Minibinder variants against a Mycobacteriales phosphopantetheine-binding protein

Target, the phosphopantetheine-binding protein: MADRGGVPPPVFTPTRYRPPHTPTEHIIADTFAEVLGLDRVGLDDNFFTLGGDSLLATRATTRLQLALNTEIPIRTLFDTPTVTDLANHLH

Starting binder: MKYEIIEDEGGSIYVATLKDEDYVVRVAMIKEKLLVDGKPVEIYYVVLDFRPKDGSKWFFIDTTYPKNEEELIKEFKKALKIAEEFLKKRRQ

Modelled complex:
């Protein structure tokens, strides 16, 4: 009676955590984590998959505009919802 | 109309929801105390969004950034009127 433990049903595997590296990536990841109430957010984590909605997105972009001293329309977060993508857009 | 208040040391969020048979409209007024370059900053904003009653996804409508608490309340009341008109127009 070898290993009879079945593979669990397919469940979406969480994205592997890739920590932020640049100052901008740190600021975005920390802001996402604060707004979402999470301990951390990685480079490839999608803000909306992690539980973000339009209210939380507005909070995030509002804080980021102040922290980064740049205009970030809420549409930008909808179009570039990961730390990596948003950081690249802001370059 | 249903109201919810969330307050913490950094500020407060006041949420009003309006609904009919099909939609929920949310109006939030937010006062936040943030640190920008190590200095305290207060920021005020009003968020308006909606969702289908049997859905979970919120669709953004608008945000405004009043400059003080008096204007925050004024913008919140204006957004409530917009939310009421949004629901009325759907019925026509």
């Amino acid at each position: 009676m070898a290993d009879r433990g079945g593979v669990p049903p397919p469940v979406f595997t969480p994205t592997r955590y890739r920590p932020p590296h640049t100052p901008t990536e740190h600021i975005i990841a920390d802001t996402f984590a604060e707004v979402l109430g999470l301990d951390r957010v990685g480079l490839d984590d999608n803000f909306f998959t992690l539980g973000g909605d339009s209210l939380l997105a507005t909070r995030a972009t509002t804080r980021l505009q102040l922290a980064l001293n740049t205009e970030i329309p809420i549409r930008t977060l909808f179009d570039t919802p990961t730390v990596t993508d948003l950081a690249n857009h802001l370059h | 109309m249903k109201y919810e208040i969330i307050e913490d040391e950094g500020g407060s969020i006041y949420v009003a929801t309006l609904k009919d048979e099909d939609y929920v409209v949310r109006v939030a007024m937010i006062k936040e105390k943030l640190l920008v370059d190590g200095k305290p900053v207060e920021i005020y904003y009003v968020v308006l969004d909606f969702r289908p009653k049997d859905g979970s996804k919120w669709f953004f409508i608008d945000t405004t950034y009043p400059k003080n608490e008096e204007e925050l309340i004024k913008e919140f009341k204006k957004a409530l009127k917009i939310a009421e008109e949004f629901l009325k127009k759907r019925r026509q």

All structures and binding effects here were computed, not measured, and should be read as predictions.

1. With I43→A and T63→R in the starting binder, predicted binding fell sharply. Binder I43 (strand 3) had rested on target T62 and L66, and binder T63 (strand 4) on target T58. The variant had no reliable placement; lost packing, a crowded arginine or both may have been responsible.

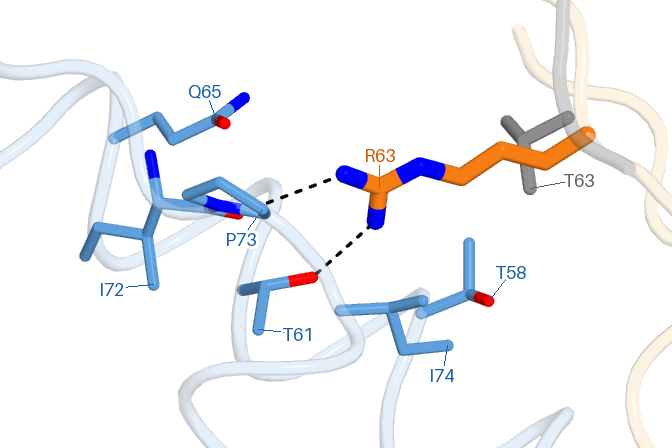
T63→R near target T58 and I74, with the old side chain gray, the new one orange and target residues blue. Here and below, any dashes link polar atoms that lie close in one sampled model; the text follows the consensus of the predictions, so the two can differ.

2. Against the working design, still the starting binder, V36→K with I43→V was predicted to be worse. The lysine on strand 2 still met target L66, but the shorter valine reached only target T62. Binder T63 also left target T58, and binder Y65 lost its hydrogen bond to target T62.

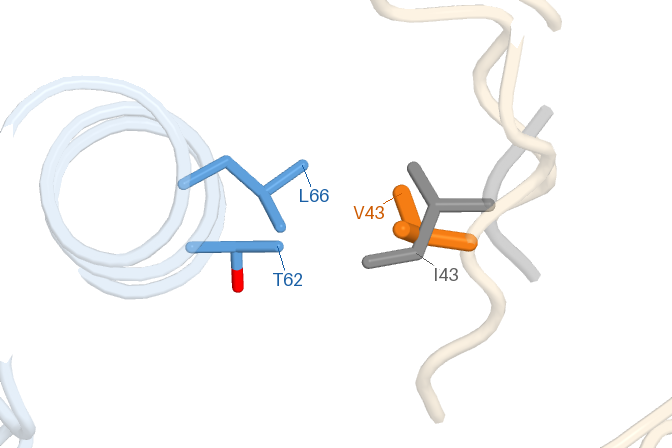
I43→V beside target T62 and L66.

3. Following E4→R and I6→V, the binder was predicted to bind more strongly, and this became the working design. Neither position had made steady contact before. Binder R4, in the N-terminal loop, hydrogen-bonded to target N69 and the backbones of target L66 and A67, while V6 (strand 1) packed against the latter two. Binder M1 and Y3 also reached the target, apparently extending the interface enough to outweigh contacts lost at target R59 and T62.

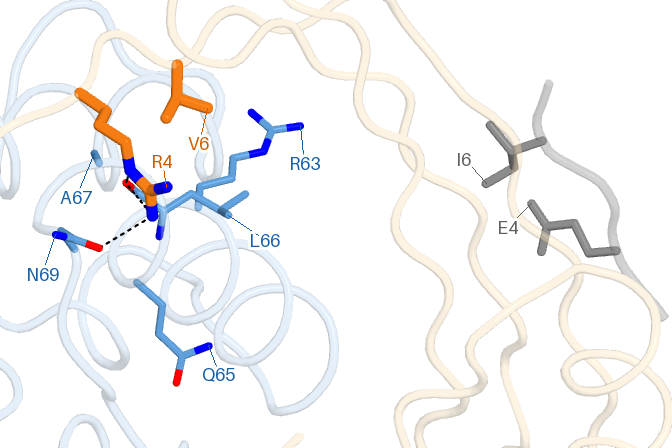
E4→R and I6→V near target L66, A67 and N69, with the old binder overlaid on the new pose.

4. With K2→E and L34→F in place, modelled binding dropped steeply. The phenylalanine on strand 2 kept leucine's contact with target R63 and added target L66. However, the glutamate lost lysine's faint contacts around target L68, and binder M1 and Y3 came away.

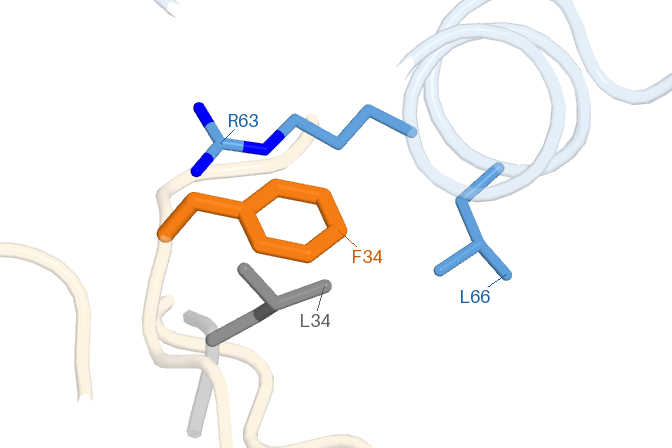
L34→F beside target R63 and L66.

5. Relative to the working design, L34→F with G55→S was predicted to be far worse. Binder loop position 55 made no steady contact either way. F34 again gained target L66 as binder M1 and Y3 detached, which cast suspicion on the bulky ring, though it was never tried alone.

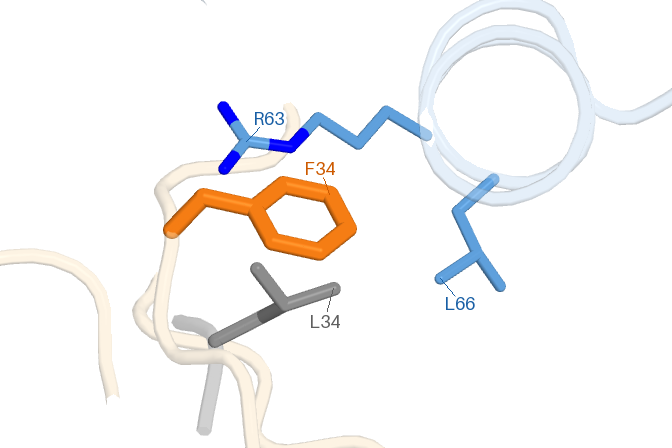
L34→F with target R63 and L66.

6. Following R4→V and D8→Q, the binder was expected to bind much more weakly. Valine kept none of arginine's contacts, and binder M1 and Y3 let go. On strand 1, the glutamine traded aspartate's salt bridge with target R63 for a hydrogen bond to target R59.

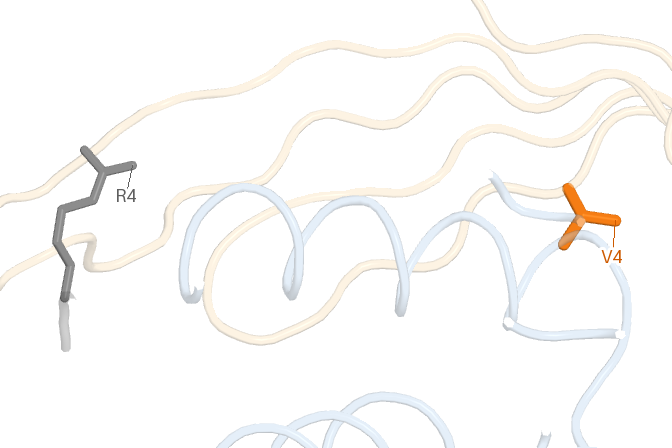
R4→V, with the old binder overlaid on the new pose and no target residue close enough to draw.

7. With R4→K and Y65→M in place, predicted binding fell sharply. Lysine preserved the charge and the backbone bond to target A67, but not the contacts with target L66 and N69. Binder loop position 65 only grazed the target either way. Binder M1 also left target L68, and binder T63 lost a hydrogen bond to target T58.

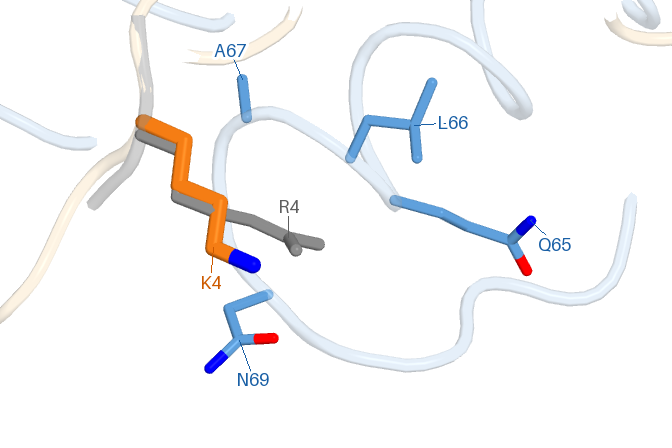
R4→K near target L66, A67 and N69.

8. Compared with the working design, M1→F with T63→N was computed to be far worse. Binder M1 had lain against target L68, and binder T63 had hydrogen-bonded to target T58. The new complex was too uncertain for its contacts to explain the loss.

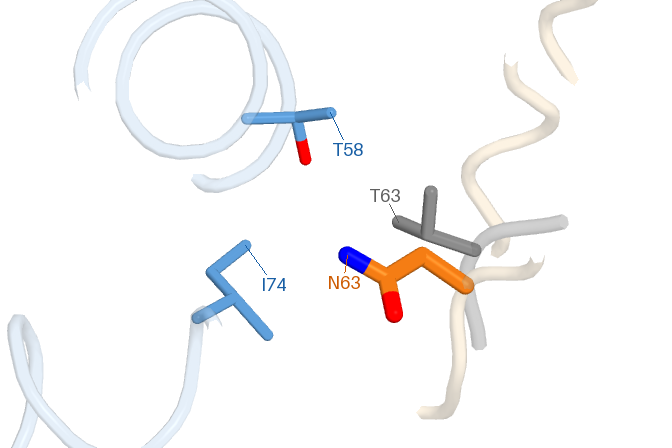
T63→N near target T58 and I74.

9. Following V6→Y and I13→V, both on strand 1, the binder was predicted to bind more weakly. Tyrosine lost valine's packing against target L66 and A67, perhaps because the ring did not fit, and binder M1 and Y3 detached. Binder position 13 moved from target L55 to target R59.

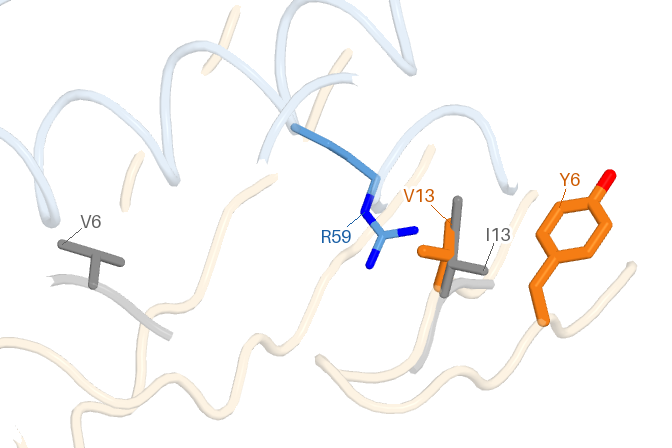
V6→Y and I13→V with target R59, the old binder overlaid on the new pose.

10. With L34→Q and V47→W in place, expected binding dropped steeply. Binder L34 had leaned on target R63, and V47 (strand 3) on target S54, L55 and T58. No dependable pose emerged; tryptophan may have been too large so near the helix, although the glutamine could also have contributed.

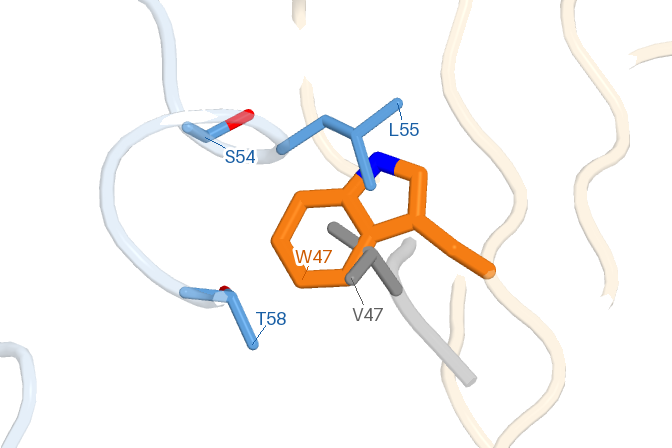
V47→W beside target S54, L55 and T58.

11. Against the working design, E32→Q with D49→N was predicted to be far worse. Binder E32 (strand 2) had formed salt bridges with target R59 and R63, and D49 (strand 3) a hydrogen bond with target S54. The variant could not be placed reliably, possibly because a neutral amide cannot balance those arginines.

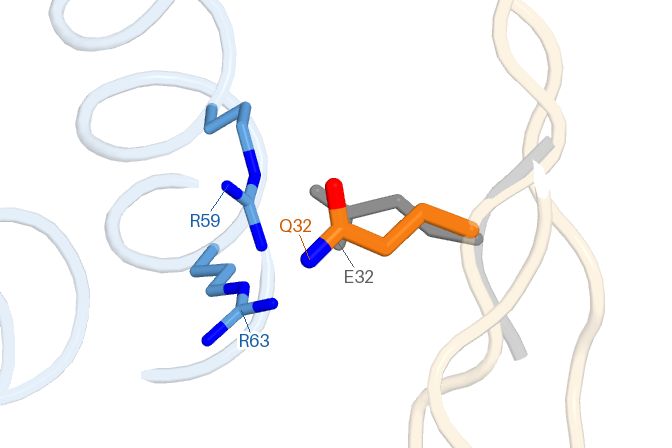
E32→Q near target R59 and R63, with the variant overlaid on the earlier design's pose.

12. Following R4→V and V6→Y, modelled binding was much weaker. Both positions lost their hold around target L66 and A67, and binder M1 and Y3 came away too, suggesting that the N-terminal segment attached as a unit.

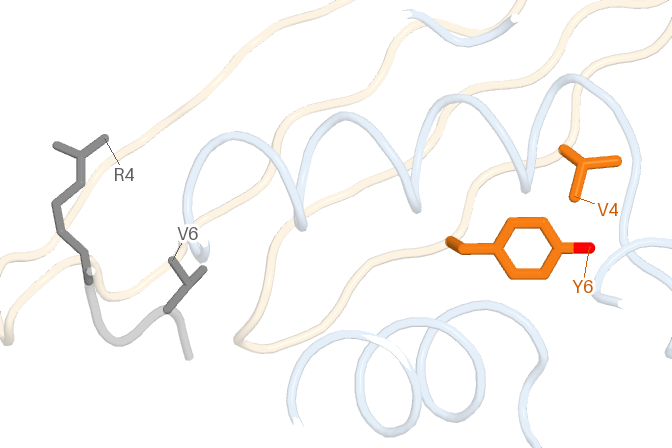
R4→V and V6→Y, with the old binder overlaid on the new pose and no target residue close enough to draw.

13. With R4→V and Y45→N in place, predicted binding fell sharply. The binder's N-terminal loop again disengaged, and the pose shifted. On strand 3, the smaller asparagine kept target T58 and hydrogen-bonded to target T62, but lost the ring's packing against target R59.

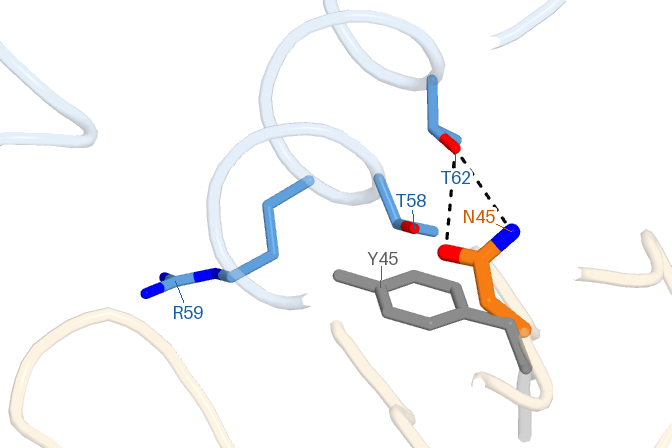
Y45→N beside target T58, R59 and T62.

14. Relative to the working design, K2→E with W58→R was predicted to be far worse. Binder loop residue W58 had rested on target D53; arginine made no steady contact despite its complementary charge, and neither did the new glutamate. The pose shifted, bringing new hydrogen bonds to target S54 and R75 but releasing binder M1 and Y3.

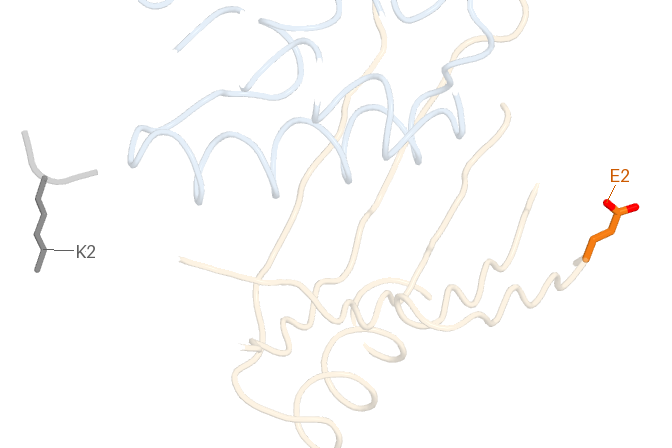
K2→E, with the old binder overlaid on the new pose and no target residue close enough to draw.

15. Following D8→A and I43→V, the binder was predicted to bind more strongly, and both changes were kept. Alanine gave up the salt bridge to target R63, and valine lost target L66, while binder E32 and Y45 gained packing against target R59 and T62, respectively. Smaller side chains may have let the sheet settle. I43→V had also appeared in the weaker variant 2, so the accompanying changes evidently mattered.

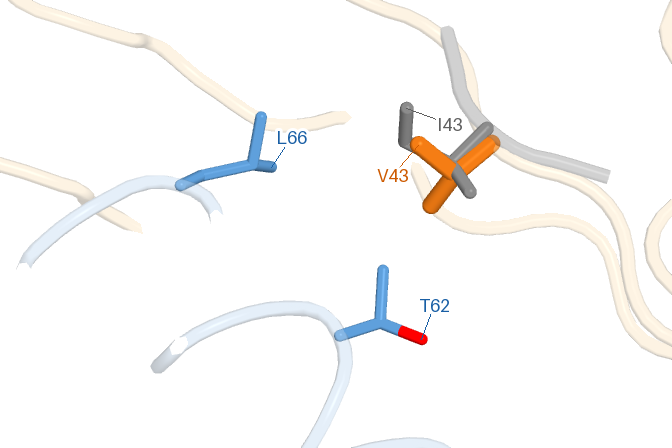
I43→V with target T62 and L66.

16. With Y3→L and T63→V in place, predicted binding stayed about level, and neither was kept. Leucine retained target I27 and L68 but lost target P23 and the hydrogen bond to target T24. Valine, shaped like threonine but lacking its hydroxyl, only brushed target T58 and I74. Both lost hydrogen bonds appeared dispensable.

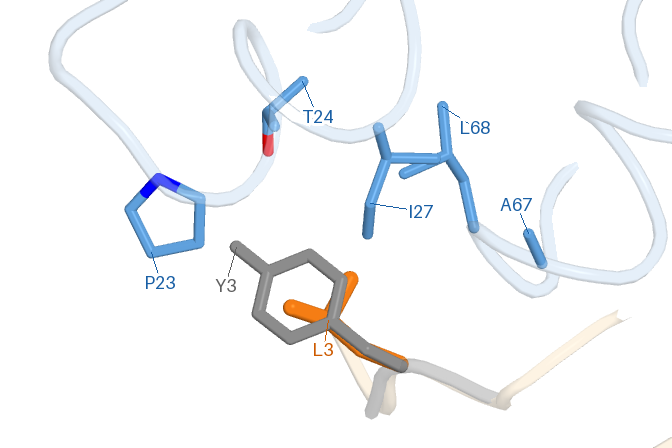
Y3→L near target P23, T24, I27 and L68.

17. Compared with the working design, E21→G with I30→V was predicted to be better, and both were carried forward. Binder loop position 21 had no steady contact, and V30 (strand 2) eased away from target L55 as binder I13 met it. Binder Y45 gained a hydrogen bond to target R59, while R4 lost those to target L66 and N69. These exchanges did not clearly explain the gain.

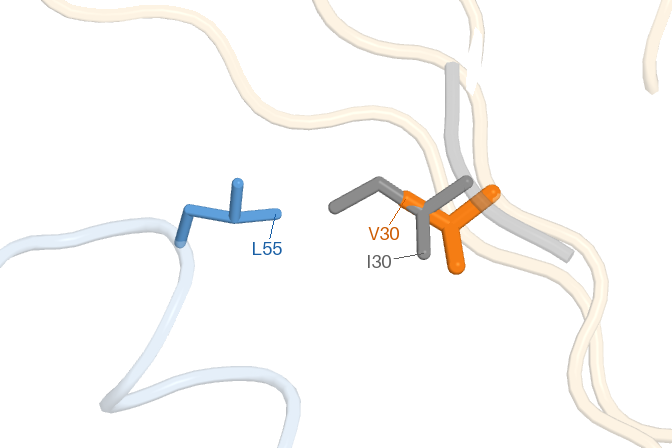
I30→V beside target L55.

18. Following M1→G and Y3→L, the binder was predicted to bind about as strongly as before, so the working design stood. Glycine barely reached target L68, and leucine again held only target I27 and L68. Binder R4 recovered its hydrogen bonds to target L66 and N69, possibly compensating.

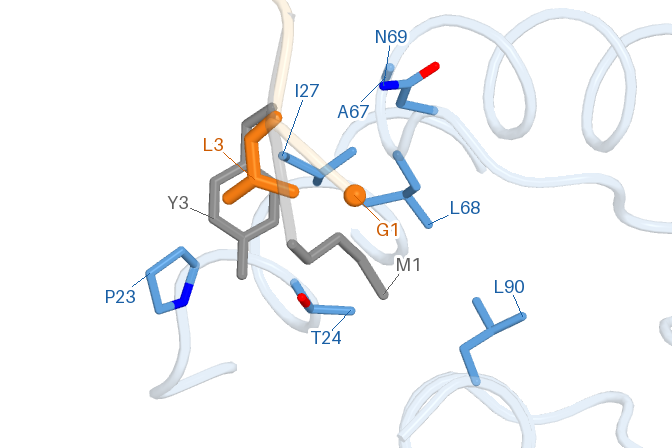
Y3→L and M1→G near target T24, I27, L68 and N69.

The best design overall was variant 17, which carried E4→R, I6→V, D8→A, E21→G, I30→V and I43→V. It had a confidently modelled interface and was predicted to bind far better than the start.

Final binder: MKYRIVEAEGGSIYVATLKDGDYVVRVAMVKEKLLVDGKPVEVYYVVLDFRPKDGSKWFFIDTTYPKNEEELIKEFKKALKIAEEFLKKRRQ

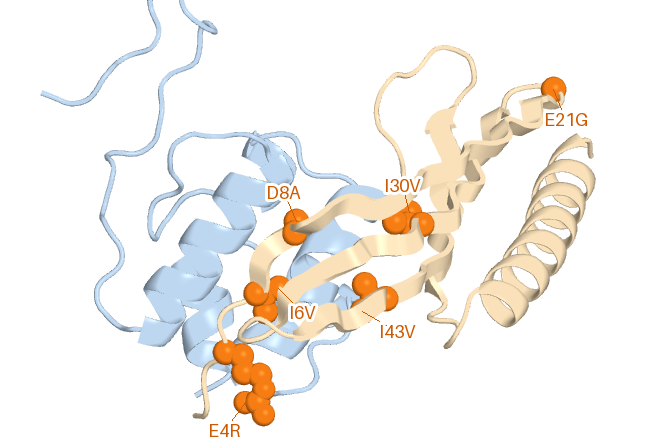
The whole final complex, with the target pale blue, the binder pale orange and side chains that differ from the start as orange spheres.

The predictions favored a sheet laid along the target helix from S54 to L68. Compact hydrophobic side chains at binder V6, V36, V43 and V47 met that helix, aromatic Y45 covered target T58, R59 and T62, and binder F60 reached target I74 and F78. Charges were complementary, with binder E32 facing target R59 and R63, and binder R26 facing target D53.

They also favored an engaged N-terminal loop, with arginine at binder position 4 bonded through its backbone to target A67, and tyrosine or leucine at position 3 against target I27 and L68. Binder position 63 accepted a small branched residue, threonine or valine.

Because changes came in pairs, individual blame remained an inference. The predictions disfavored variants that put large rings at binder positions 6, 34 or 47, replaced R4, reversed the charge of K2, put arginine or asparagine at 63, or neutralized E32 and D49 together.